Scientist: The target is a DinB superfamily protein from Fodinibius.

Target sequence: MNTDSLPQDLRFLYERSLNQLIENLRAIPNDLLWTAPEGVTNSCGVLTQHMIGNLNHYIGHGMGDTGYRRDRSREFSTTGITKEELVQATEDLKDTLGELFREMDGEELAEEFPLELPYRETKRGTLIHLYGHLTYHLGQLNYLHRMLRAQANRAG

Starting minibinder sequence: SREIFQAWQAQVKAKVKAGFTDEQLENVYEAFEKELKKRGFSDKEIKIMVKFLREYAEGVKRGNDEPF

Computed backbone of the complex, before any changes:
């Protein structure tokens, strides 16, 4: 795949995965959204907050200058957010990323990423890493939801 | 710098999974700082790298092996 198409490939992949997140969120019963069973530290709600905060920070703020102010610790501690609010925040993130990728060209991807990282990295390398991070947590959320649903059905 | 950071991530992951306390992990971060100084990293670079290593350790405690 050549670099001329990469911004549009990223747009497609991020949009598809964020749509999958929305679909999963809508399918999770409200009483399971913030449930962390024994052996699991992060609920589906917490995983969602972390994915949204991560991408709003590194891509929205870092590349799109949105002014998003991340509070990483609150991603893991807040539980008062409704499912509808999480879905709306994910939709807003999807719109932010879609605009950014639509306007992006290949020369920008070779630039150094402007926010603090533990090592030097290009915007290209960072966007690829962040997509992996997104899908990693999306997989955790999907599996956790399925396990919680199965446990709830047995108990019922 | 990627290679050294990743090597220390692996050390931290193993130690968290082995049950190291927060105090014991502080000794690991101090060793990381000392190694980075020896290699010529600036104070600003060291502060950033240690911050990310601490966040990684917290992630591992939560079952998240994927960094930042």
């Amino acid at each position: 795949m050549n670099t001329d198409s990469l911004p549009q490939d990223l747009r497609f992949l991020y949009e598809r995965s964020l749509n999958q997140l929305i679909e999963n969120l809508r399918a999770i019963p409200n009483d399971l959204l913030w449930t962390a069973p024994e052996g699991v530290t992060n609920s589906c709600g917490v995983l969602t907050q972390h994915m949204i905060g991560n991408l709003n920070h590194y891509i929205g703020h870092g590349m799109g200058d949105t002014g998003y102010r991340r509070d990483r610790s609150r991603e893991f501690s807040t539980t008062g957010i409704t499912k509808e609010e999480l879905v709306q925040a994910t939709e807003d993130l999807k719109d932010t990323l879609g605009e950014l990728f639509r306007e992006m060209d290949g020369e920008e991807l070779a630039e150094e990423f402007p926010l603090e990282l533990p090592y030097r990295e290009t915007k290209r390398g960072t966007l690829i890493h962040l997509y992996g991070h997104l899908t990693y947590h999306l997989g955790q959320l999907n599996y956790l939801h399925r396990m919680l649903r199965a446990q709830a059905n047995r108990a019922g | 710098s990627r290679e050294i950071f990743q090597a220390w991530q692996a050390q931290v992951k193993a130690k968290v999974k082995a049950g190291f306390t927060d105090e014991q992990l502080e000794n690991v971060y101090e060793a990381f700082e000392k190694e980075l100084k020896k290699r010529g990293f600036s104070d600003k670079e060291i502060k950033i790298m240690v911050k990310f290593l601490r966040e990684y350790a917290e992630g591992v405690k939560r079952g998240n092996d994927e960094p930042f």

Colleague: All structures and binding outcomes here are computed predictions, not measurements.

Scientist: Judge the binder variant with glutamate 66 to aspartate and phenylalanine 68 to asparagine. Glu66 rests against target His133 and Tyr136, and Phe68 against target Tyr58, Leu117, Pro118 and His129. Does binding drop?

Colleague: Yes, predicted binding drops, so the start remains the working design. Asp66 hydrogen-bonds to target His129 and Asn68 makes backbone bonds, but the ring's contacts vanish. The new bonds probably cannot replace that nonpolar packing.

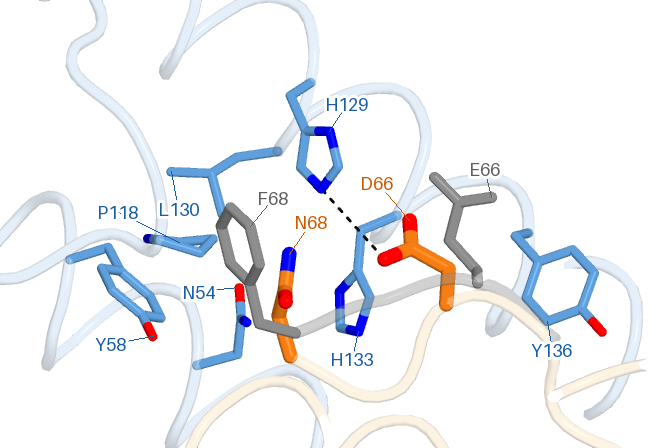
Phenylalanine 68 to asparagine and glutamate 66 to aspartate, with old side chains gray, new ones orange, and target residues, including Tyr58 and His133, blue. These views use one predicted model apiece and draw its polar contacts as dashes; the text follows the consensus of the predictions, so the two can differ.

Scientist: What verdict would you give isoleucine 48 to arginine with asparagine 64 to leucine? Ile48, in helix 3, touches target Glu116; Asn64, in the tail loop, meets target His137 and Gln140.

Colleague: Favourable; predicted binding goes up, and this becomes the working design. Arg48 hydrogen-bonds to the target's Leu117 backbone, while Leu64 settles against target His50 and Phe76. Either the bond or the nonpolar burial could help.

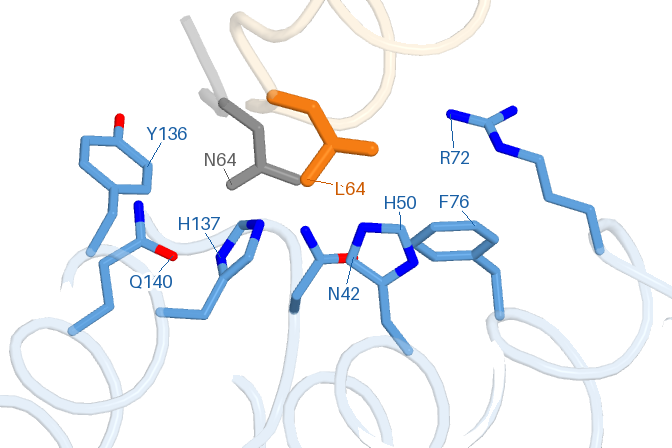
Asparagine 64 to leucine, near target His50, Phe76 and His137.

Scientist: Is binding lower or higher after phenylalanine 52 to leucine and glycine 63 to leucine? Phe52, in helix 3, covers target Glu116, Leu117 and Pro118; Gly63 grazes target Thr41.

Colleague: Much lower in the prediction, so neither stays. The binder cannot be placed reliably, leaving its contacts unknown. Losing the ring or glycine's backbone freedom might be responsible.

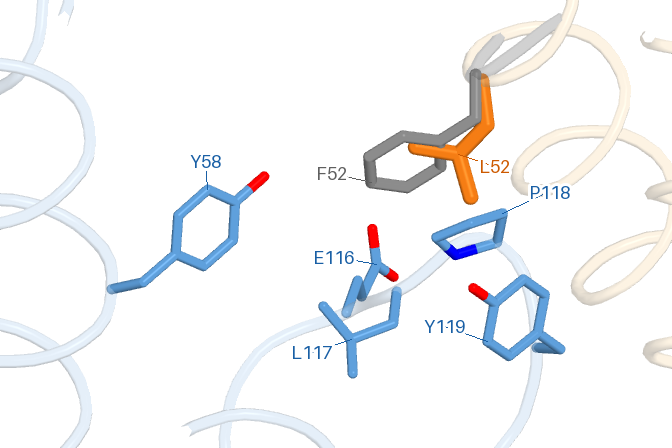
Phenylalanine 52 to leucine, overlaid on the earlier pose beside target Glu116, Leu117 and Pro118.

Scientist: Take phenylalanine 5 to tryptophan, leucine 64 to asparagine and glutamate 66 to tyrosine. On the target, helix 1's Phe5 touches Pro118 and Tyr119, Leu64 touches His50 and Phe76, and Glu66 hydrogen-bonds to His50, His133 and His137. Is association disrupted?

Colleague: No, modelled association is essentially unaffected, and the working design stands. Trp5 keeps the same partners and Asn64 bonds to target His137. Tyr66 lies along target His129, Gly132, His133 and Tyr136. Gains and losses may cancel.

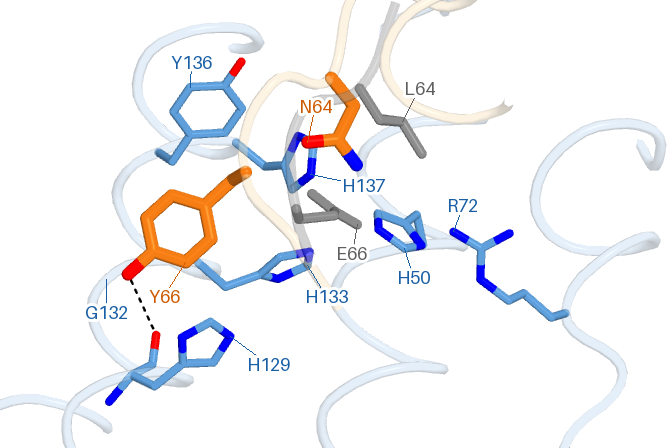
Glutamate 66 to tyrosine and leucine 64 to asparagine, near target His129, Tyr136 and His137.

Scientist: Is leucine 64 to isoleucine, glutamate 66 to histidine and proline 67 to leucine an upgrade? Leu64 leans on target Phe76, Glu66 bonds to the target histidines, and Pro67 touches target His129.

Colleague: No, a predicted downgrade, and it is dropped. Ile64 adds target His137, His66 lies against the target helix, and Leu67's backbone bonds to target His129. Losing glutamate's bonds or proline's rigidity may outweigh that.

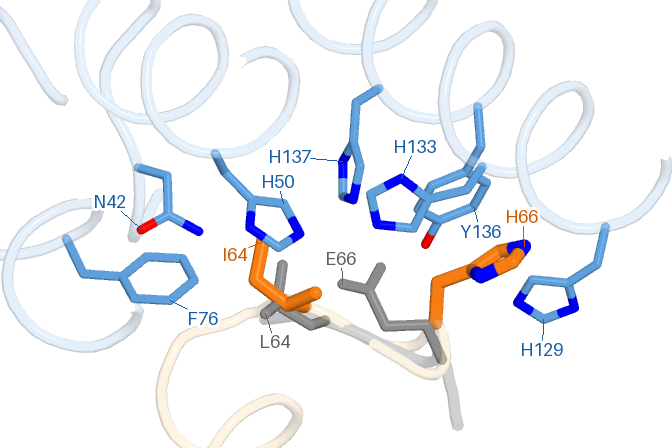
Glutamate 66 to histidine and leucine 64 to isoleucine, near target Phe76, His133 and His137.

Scientist: Indicate whether phenylalanine 52 to histidine with proline 67 to glutamine raises, lowers or preserves binding. Phe52 covers the target's Glu116 to Pro118 loop, and Pro67 meets target His129.

Colleague: It lowers predicted binding, so neither is kept. His52 hydrogen-bonds to target Glu116 and Gln67 to target Tyr119. Polar groups must shed water to form such bonds, which may leave little gain.

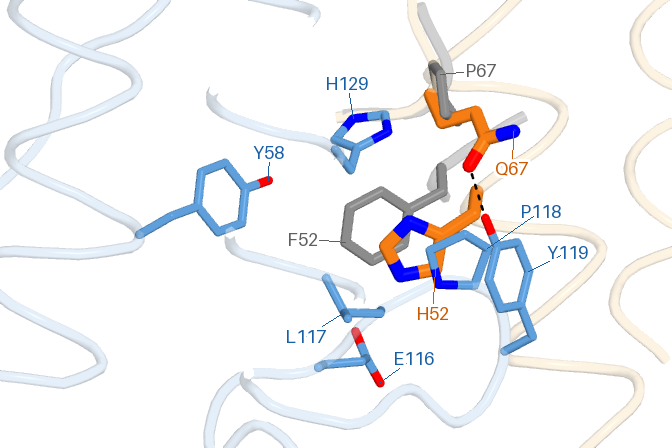
Phenylalanine 52 to histidine and proline 67 to glutamine, near target Glu116 and Tyr119.

Scientist: Judge arginine 2 to lysine with glutamate 66 to glutamine. Arg2 touches target Tyr119 and forms a salt bridge with target Glu121; Glu66 bonds to the target histidines. Does binding drop?

Colleague: Yes, computed binding drops, and both are discarded. Lys2 keeps arginine's contacts, whereas Gln66 touches target His133 and Tyr136 without the histidine bonds. That points tentatively to position 66.

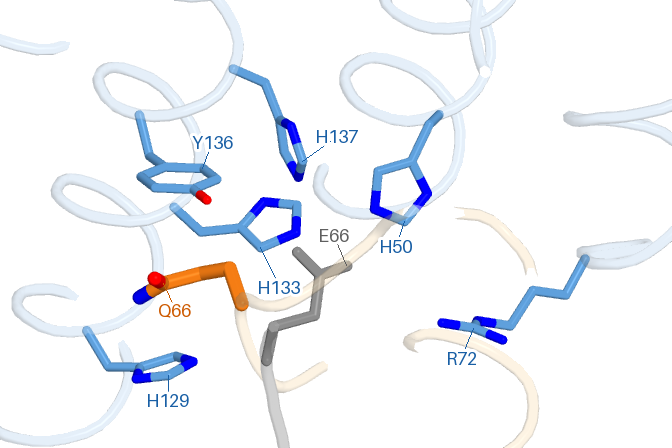
Glutamate 66 to glutamine, near target His50, His133 and His137.

Scientist: Your verdict on arginine 2 to asparagine, arginine 62 to glutamate and glutamate 66 to phenylalanine? Arg2 pairs with target Glu121, Arg62 meets target Asn42 and Phe76, and Glu66 holds the target histidines.

Colleague: Unfavourable; predicted binding goes down, so nothing carries forward. Glu62 pairs with target Arg72 and Phe66 spreads along the target helix, perhaps too little to repay the lost Glu121, Phe76 and histidine interactions.

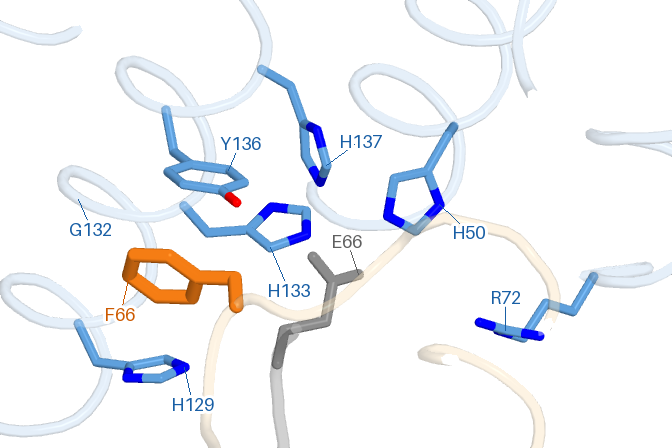
Glutamate 66 to phenylalanine, near target His129, Gly132, His133 and Tyr136.

Scientist: Is binding lower or higher after phenylalanine 5 to tryptophan, arginine 48 to isoleucine and glutamate 66 to tyrosine? Phe5 touches target Pro118 and Tyr119, Arg48 target Glu116 and Leu117, and Glu66 the target histidines.

Colleague: Higher, by prediction, making this the working design. Trp5 keeps its partners and Ile48 retains target Glu116. Tyr66 covers target His129, Gly132, His133 and Tyr136 and hydrogen-bonds to the His129 backbone; glycine's missing side chain plausibly leaves room for the ring. The earlier neutral variant also had Trp5 and Tyr66, so positions 48 and 64 apparently influence the result.

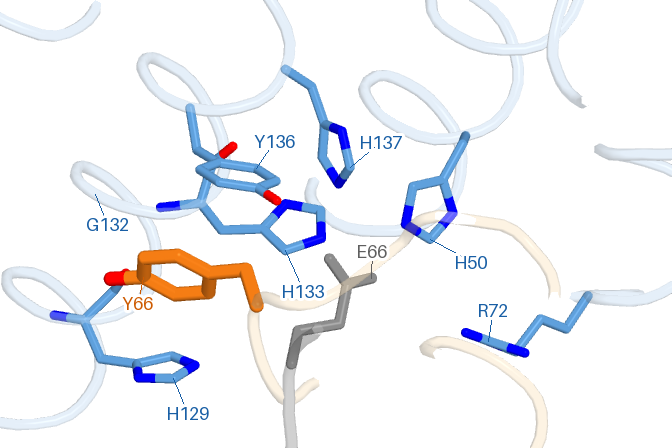
Glutamate 66 to tyrosine, near target His129, Gly132, His133 and Tyr136.

Scientist: Consider phenylalanine 52 to tyrosine, tyrosine 66 to leucine and phenylalanine 68 to tyrosine. Both phenylalanines touch target Leu117 and Pro118, while Tyr66 lines the target helix. Is association disrupted?

Colleague: Yes, predicted association is disrupted, and the variant is set aside. Tyr52 gains hydrogen bonds to target Tyr58 and Glu116, and Tyr68 to target Tyr119. Leu66 loses target His129 and Gly132, a plausible cost, though burying new hydroxyls could also matter.

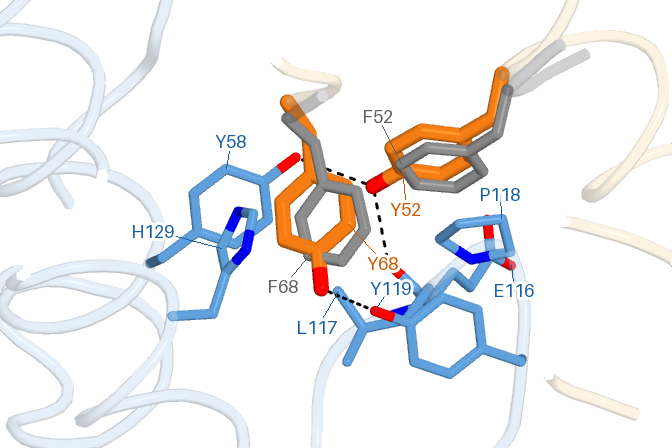
Phenylalanines 68 and 52 to tyrosine, near target Tyr58, Glu116 and Tyr119.

Scientist: Is arginine 2 to tyrosine, phenylalanine 52 to tyrosine and arginine 62 to methionine an upgrade? Arg2 pairs with target Glu121, Phe52 covers the target loop, and Arg62 meets target Thr41, Asn42 and Phe76.

Colleague: No, more of a predicted sidegrade, so the working design stands. Tyr2 loses the salt bridge, Met62 keeps target Thr41 and Phe76, and Tyr52 again bonds to target Tyr58. Tyrosine seems tolerable at 52, and neither arginine looks indispensable.

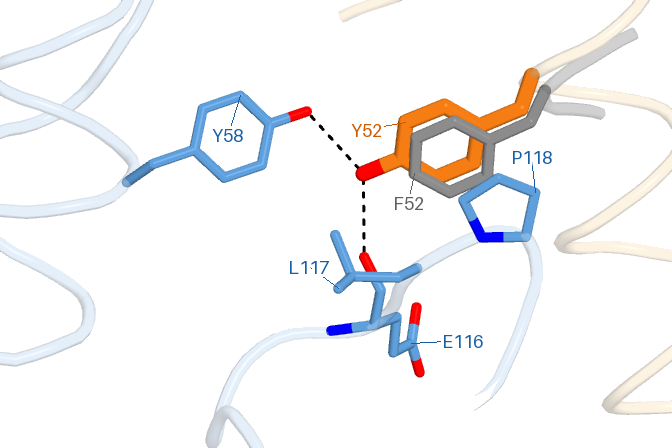
Phenylalanine 52 to tyrosine, near target Tyr58 and Glu116.

Scientist: Does tryptophan 5 to phenylalanine with leucine 64 to isoleucine raise, lower or preserve binding? Trp5 touches target Pro118 and Tyr119; Leu64 touches target Phe76 and His137.

Colleague: It preserves predicted binding and is not adopted. Both replacements keep those partners, suggesting that tryptophan's extra bulk matters little.

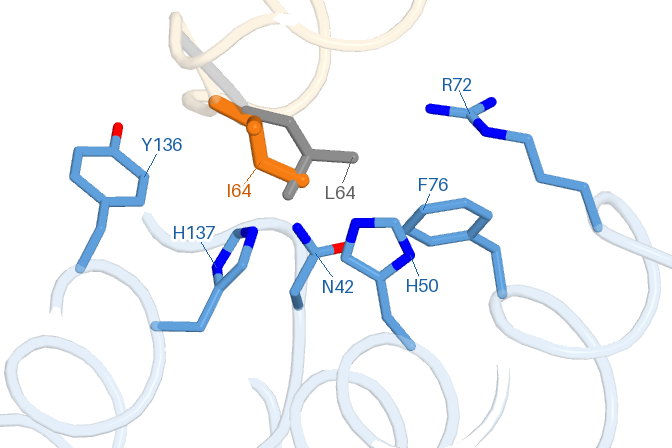
Leucine 64 to isoleucine, near target Phe76 and His137.

Scientist: Judge phenylalanine 52 to leucine with lysine 61 to valine. Phe52 spans target Glu116 to Pro118, while Lys61 only brushes target Thr41. Does binding drop?

Colleague: Yes, modelled binding drops, so both are left behind. Leu52 no longer reaches target Glu116, and Val61 has no consistent partner. Leucine probably covers this loop less well than a flat ring, though valine might also unsettle the binder's helix.

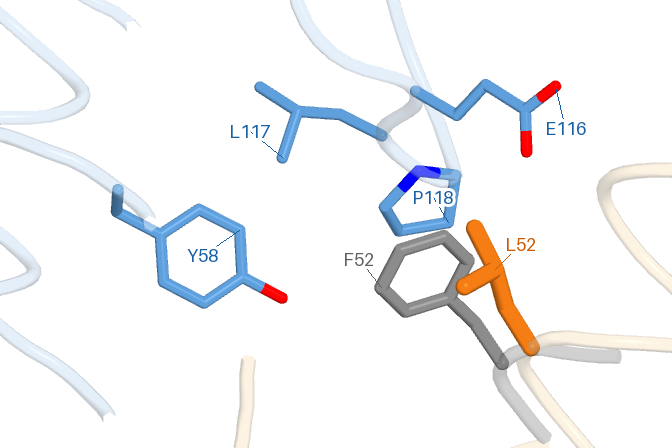
Phenylalanine 52 to leucine, near target Glu116, Leu117 and Pro118.

Scientist: What is your verdict on arginine 2 to serine with tyrosine 66 to aspartate? Arg2 meets target Tyr119 and Glu121, and Tyr66 stretches from target His129 to Tyr136.

Colleague: Unfavourable; expected binding goes down, and neither stays. Ser2 loses the salt bridge, while Asp66 bonds to target His129 but gives up the ring's packing. Either loss could contribute.

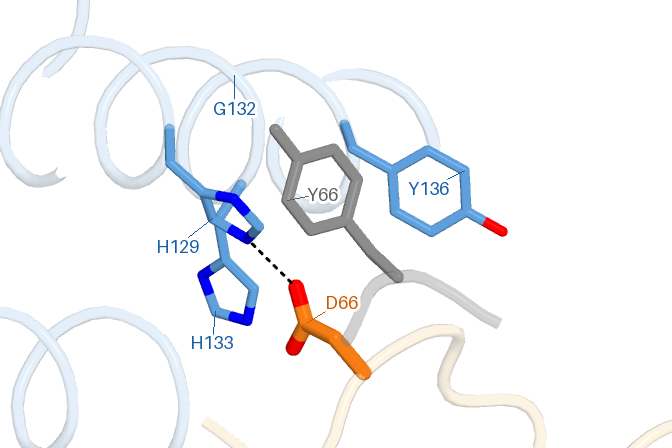
Tyrosine 66 to aspartate, near target His129, His133 and Tyr136.

Scientist: Is binding lower or higher after phenylalanine 52 to aspartate and arginine 62 to lysine? Phe52 covers target Glu116 to Pro118; Arg62 meets target Thr41, Asn42 and Phe76.

Colleague: Lower, as computed, so the working design is unchanged. Asp52 puts a negative charge beside target Glu116, probably adding repulsion to lost packing. Lys62 keeps only the backbone bond to target Asn42.

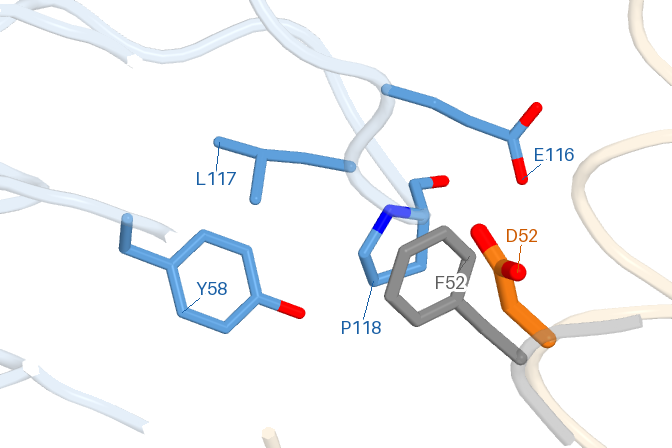
Phenylalanine 52 to aspartate, near target Glu116 and Pro118.

Scientist: Does arginine 2 to methionine with tyrosine 66 to phenylalanine disrupt association? Arg2 pairs with target Glu121, and Tyr66 bonds to the target's His129 backbone.

Colleague: Yes, association is predicted to suffer, and neither is retained. Packing survives at both positions, but those polar links disappear, as does binder Lys51's salt bridge to target Glu116. The tyrosine hydroxyl may matter, though this pair does not isolate it.

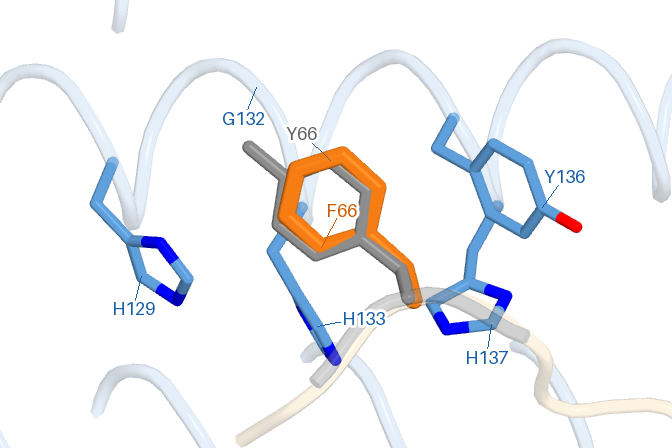
Tyrosine 66 to phenylalanine, near target His129 and Gly132.

Scientist: Is phenylalanine 52 to methionine, tyrosine 66 to glutamine and proline 67 to serine an upgrade? The rings cover the target's loop and helix, and Pro67's backbone bonds to target His129.

Colleague: No, a large predicted downgrade, and it is discarded. Met52 loses target Glu116, Gln66 keeps only target Tyr136, and Ser67 hardly reaches the target. Removing both rings while loosening the tail probably compounds the damage.

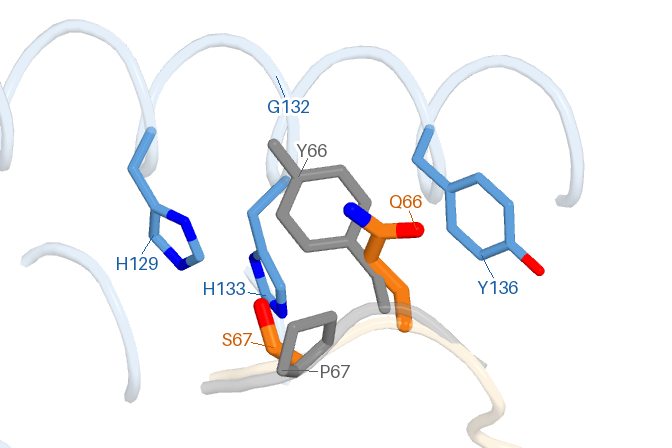
Tyrosine 66 to glutamine and proline 67 to serine, near target His129 and Tyr136.

Scientist: Indicate whether aspartate 65 to isoleucine with tyrosine 66 to aspartate raises, lowers or preserves binding. Asp65 skims target Tyr136, while Tyr66 lies along that same helix.

Colleague: It preserves computed binding, so the working design stays. Asp66 again bonds to target His129, and Ile65 now covers target His133 and Tyr136, perhaps replacing the ring's packing. Unlike the earlier tyrosine 66 to aspartate variant, this one also retains Arg2.

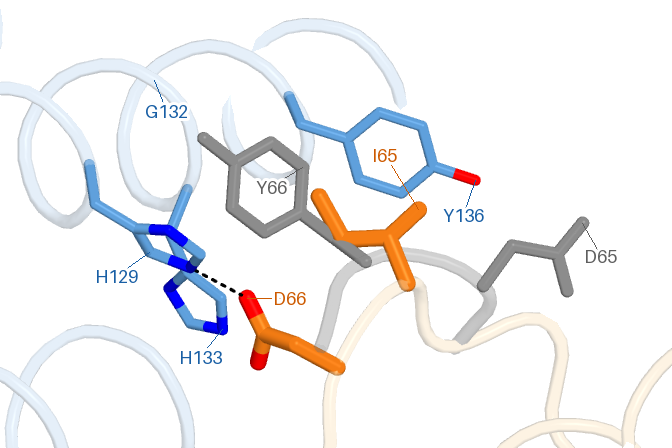
Tyrosine 66 to aspartate and aspartate 65 to isoleucine, near target His133 and Tyr136.

Scientist: Judge arginine 62 to valine with leucine 64 to asparagine. Arg62 meets target Thr41, Asn42 and Phe76; Leu64 touches target Phe76 and His137. Does binding drop?

Colleague: No, predicted binding climbs, and both mutations join the working design. Val62 keeps target Thr41, Asn64 keeps target His137, and binder Gly63 gains a backbone bond to target Tyr136. The tail may sit better, but with other contacts lost, the gain is not fully explained.

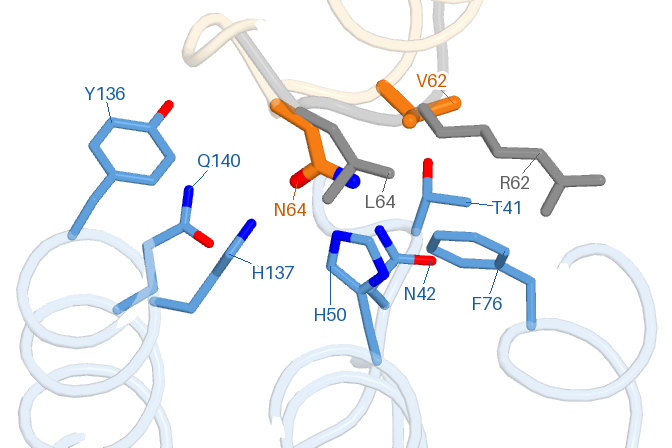
Leucine 64 to asparagine and arginine 62 to valine, near target Thr41, Tyr136 and His137.

Scientist: Which design comes out best overall?

Colleague: That one, with this sequence: SREIWQAWQAQVKAKVKAGFTDEQLENVYEAFEKELKKRGFSDKEIKIMVKFLREYAEGVKVGNDYPF

Its predicted binding is far better than the start's, and its interface is modelled with confidence. Positions 48 and 64 have reverted, so the net mutations are phenylalanine 5 to tryptophan, arginine 62 to valine and glutamate 66 to tyrosine.

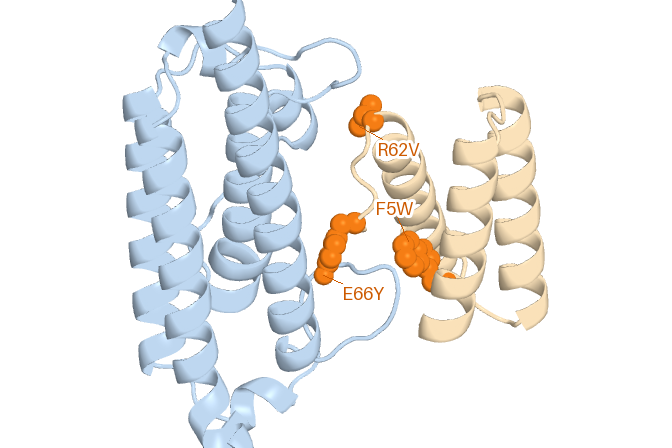
The final complex, with the target pale blue, the binder pale orange, and side chains that differ from the start as orange spheres.

Scientist: What does this target want from a binder?

Colleague: The predictions favour aromatic rings around the target's Glu116 to Tyr119 loop: tryptophan or phenylalanine at binder position 5, phenylalanine or perhaps tyrosine at 52, and phenylalanine at 68, which also reaches target Tyr58 and His129. Nearby, binder Arg2 and Lys51 pair with target Glu121 and Glu116, though neither bridge appears essential.

Along the target helix from His129 to Gln140, they favour binder Tyr66, offering both a broad ring and a hydrogen bond, with Gly63 and Pro67 supplying backbone bonds. Binder Val62 and Asn64 are favoured as a pair.

They disfavour variants with aliphatic, small polar or acidic residues at 52, those replacing Pro67 or Phe68, and those removing Tyr66 without packing beside it. Since mutations always come in combination here, these preferences are inferences, but extra hydrogen bonds repeatedly fail to make up for lost aromatic packing in the predictions.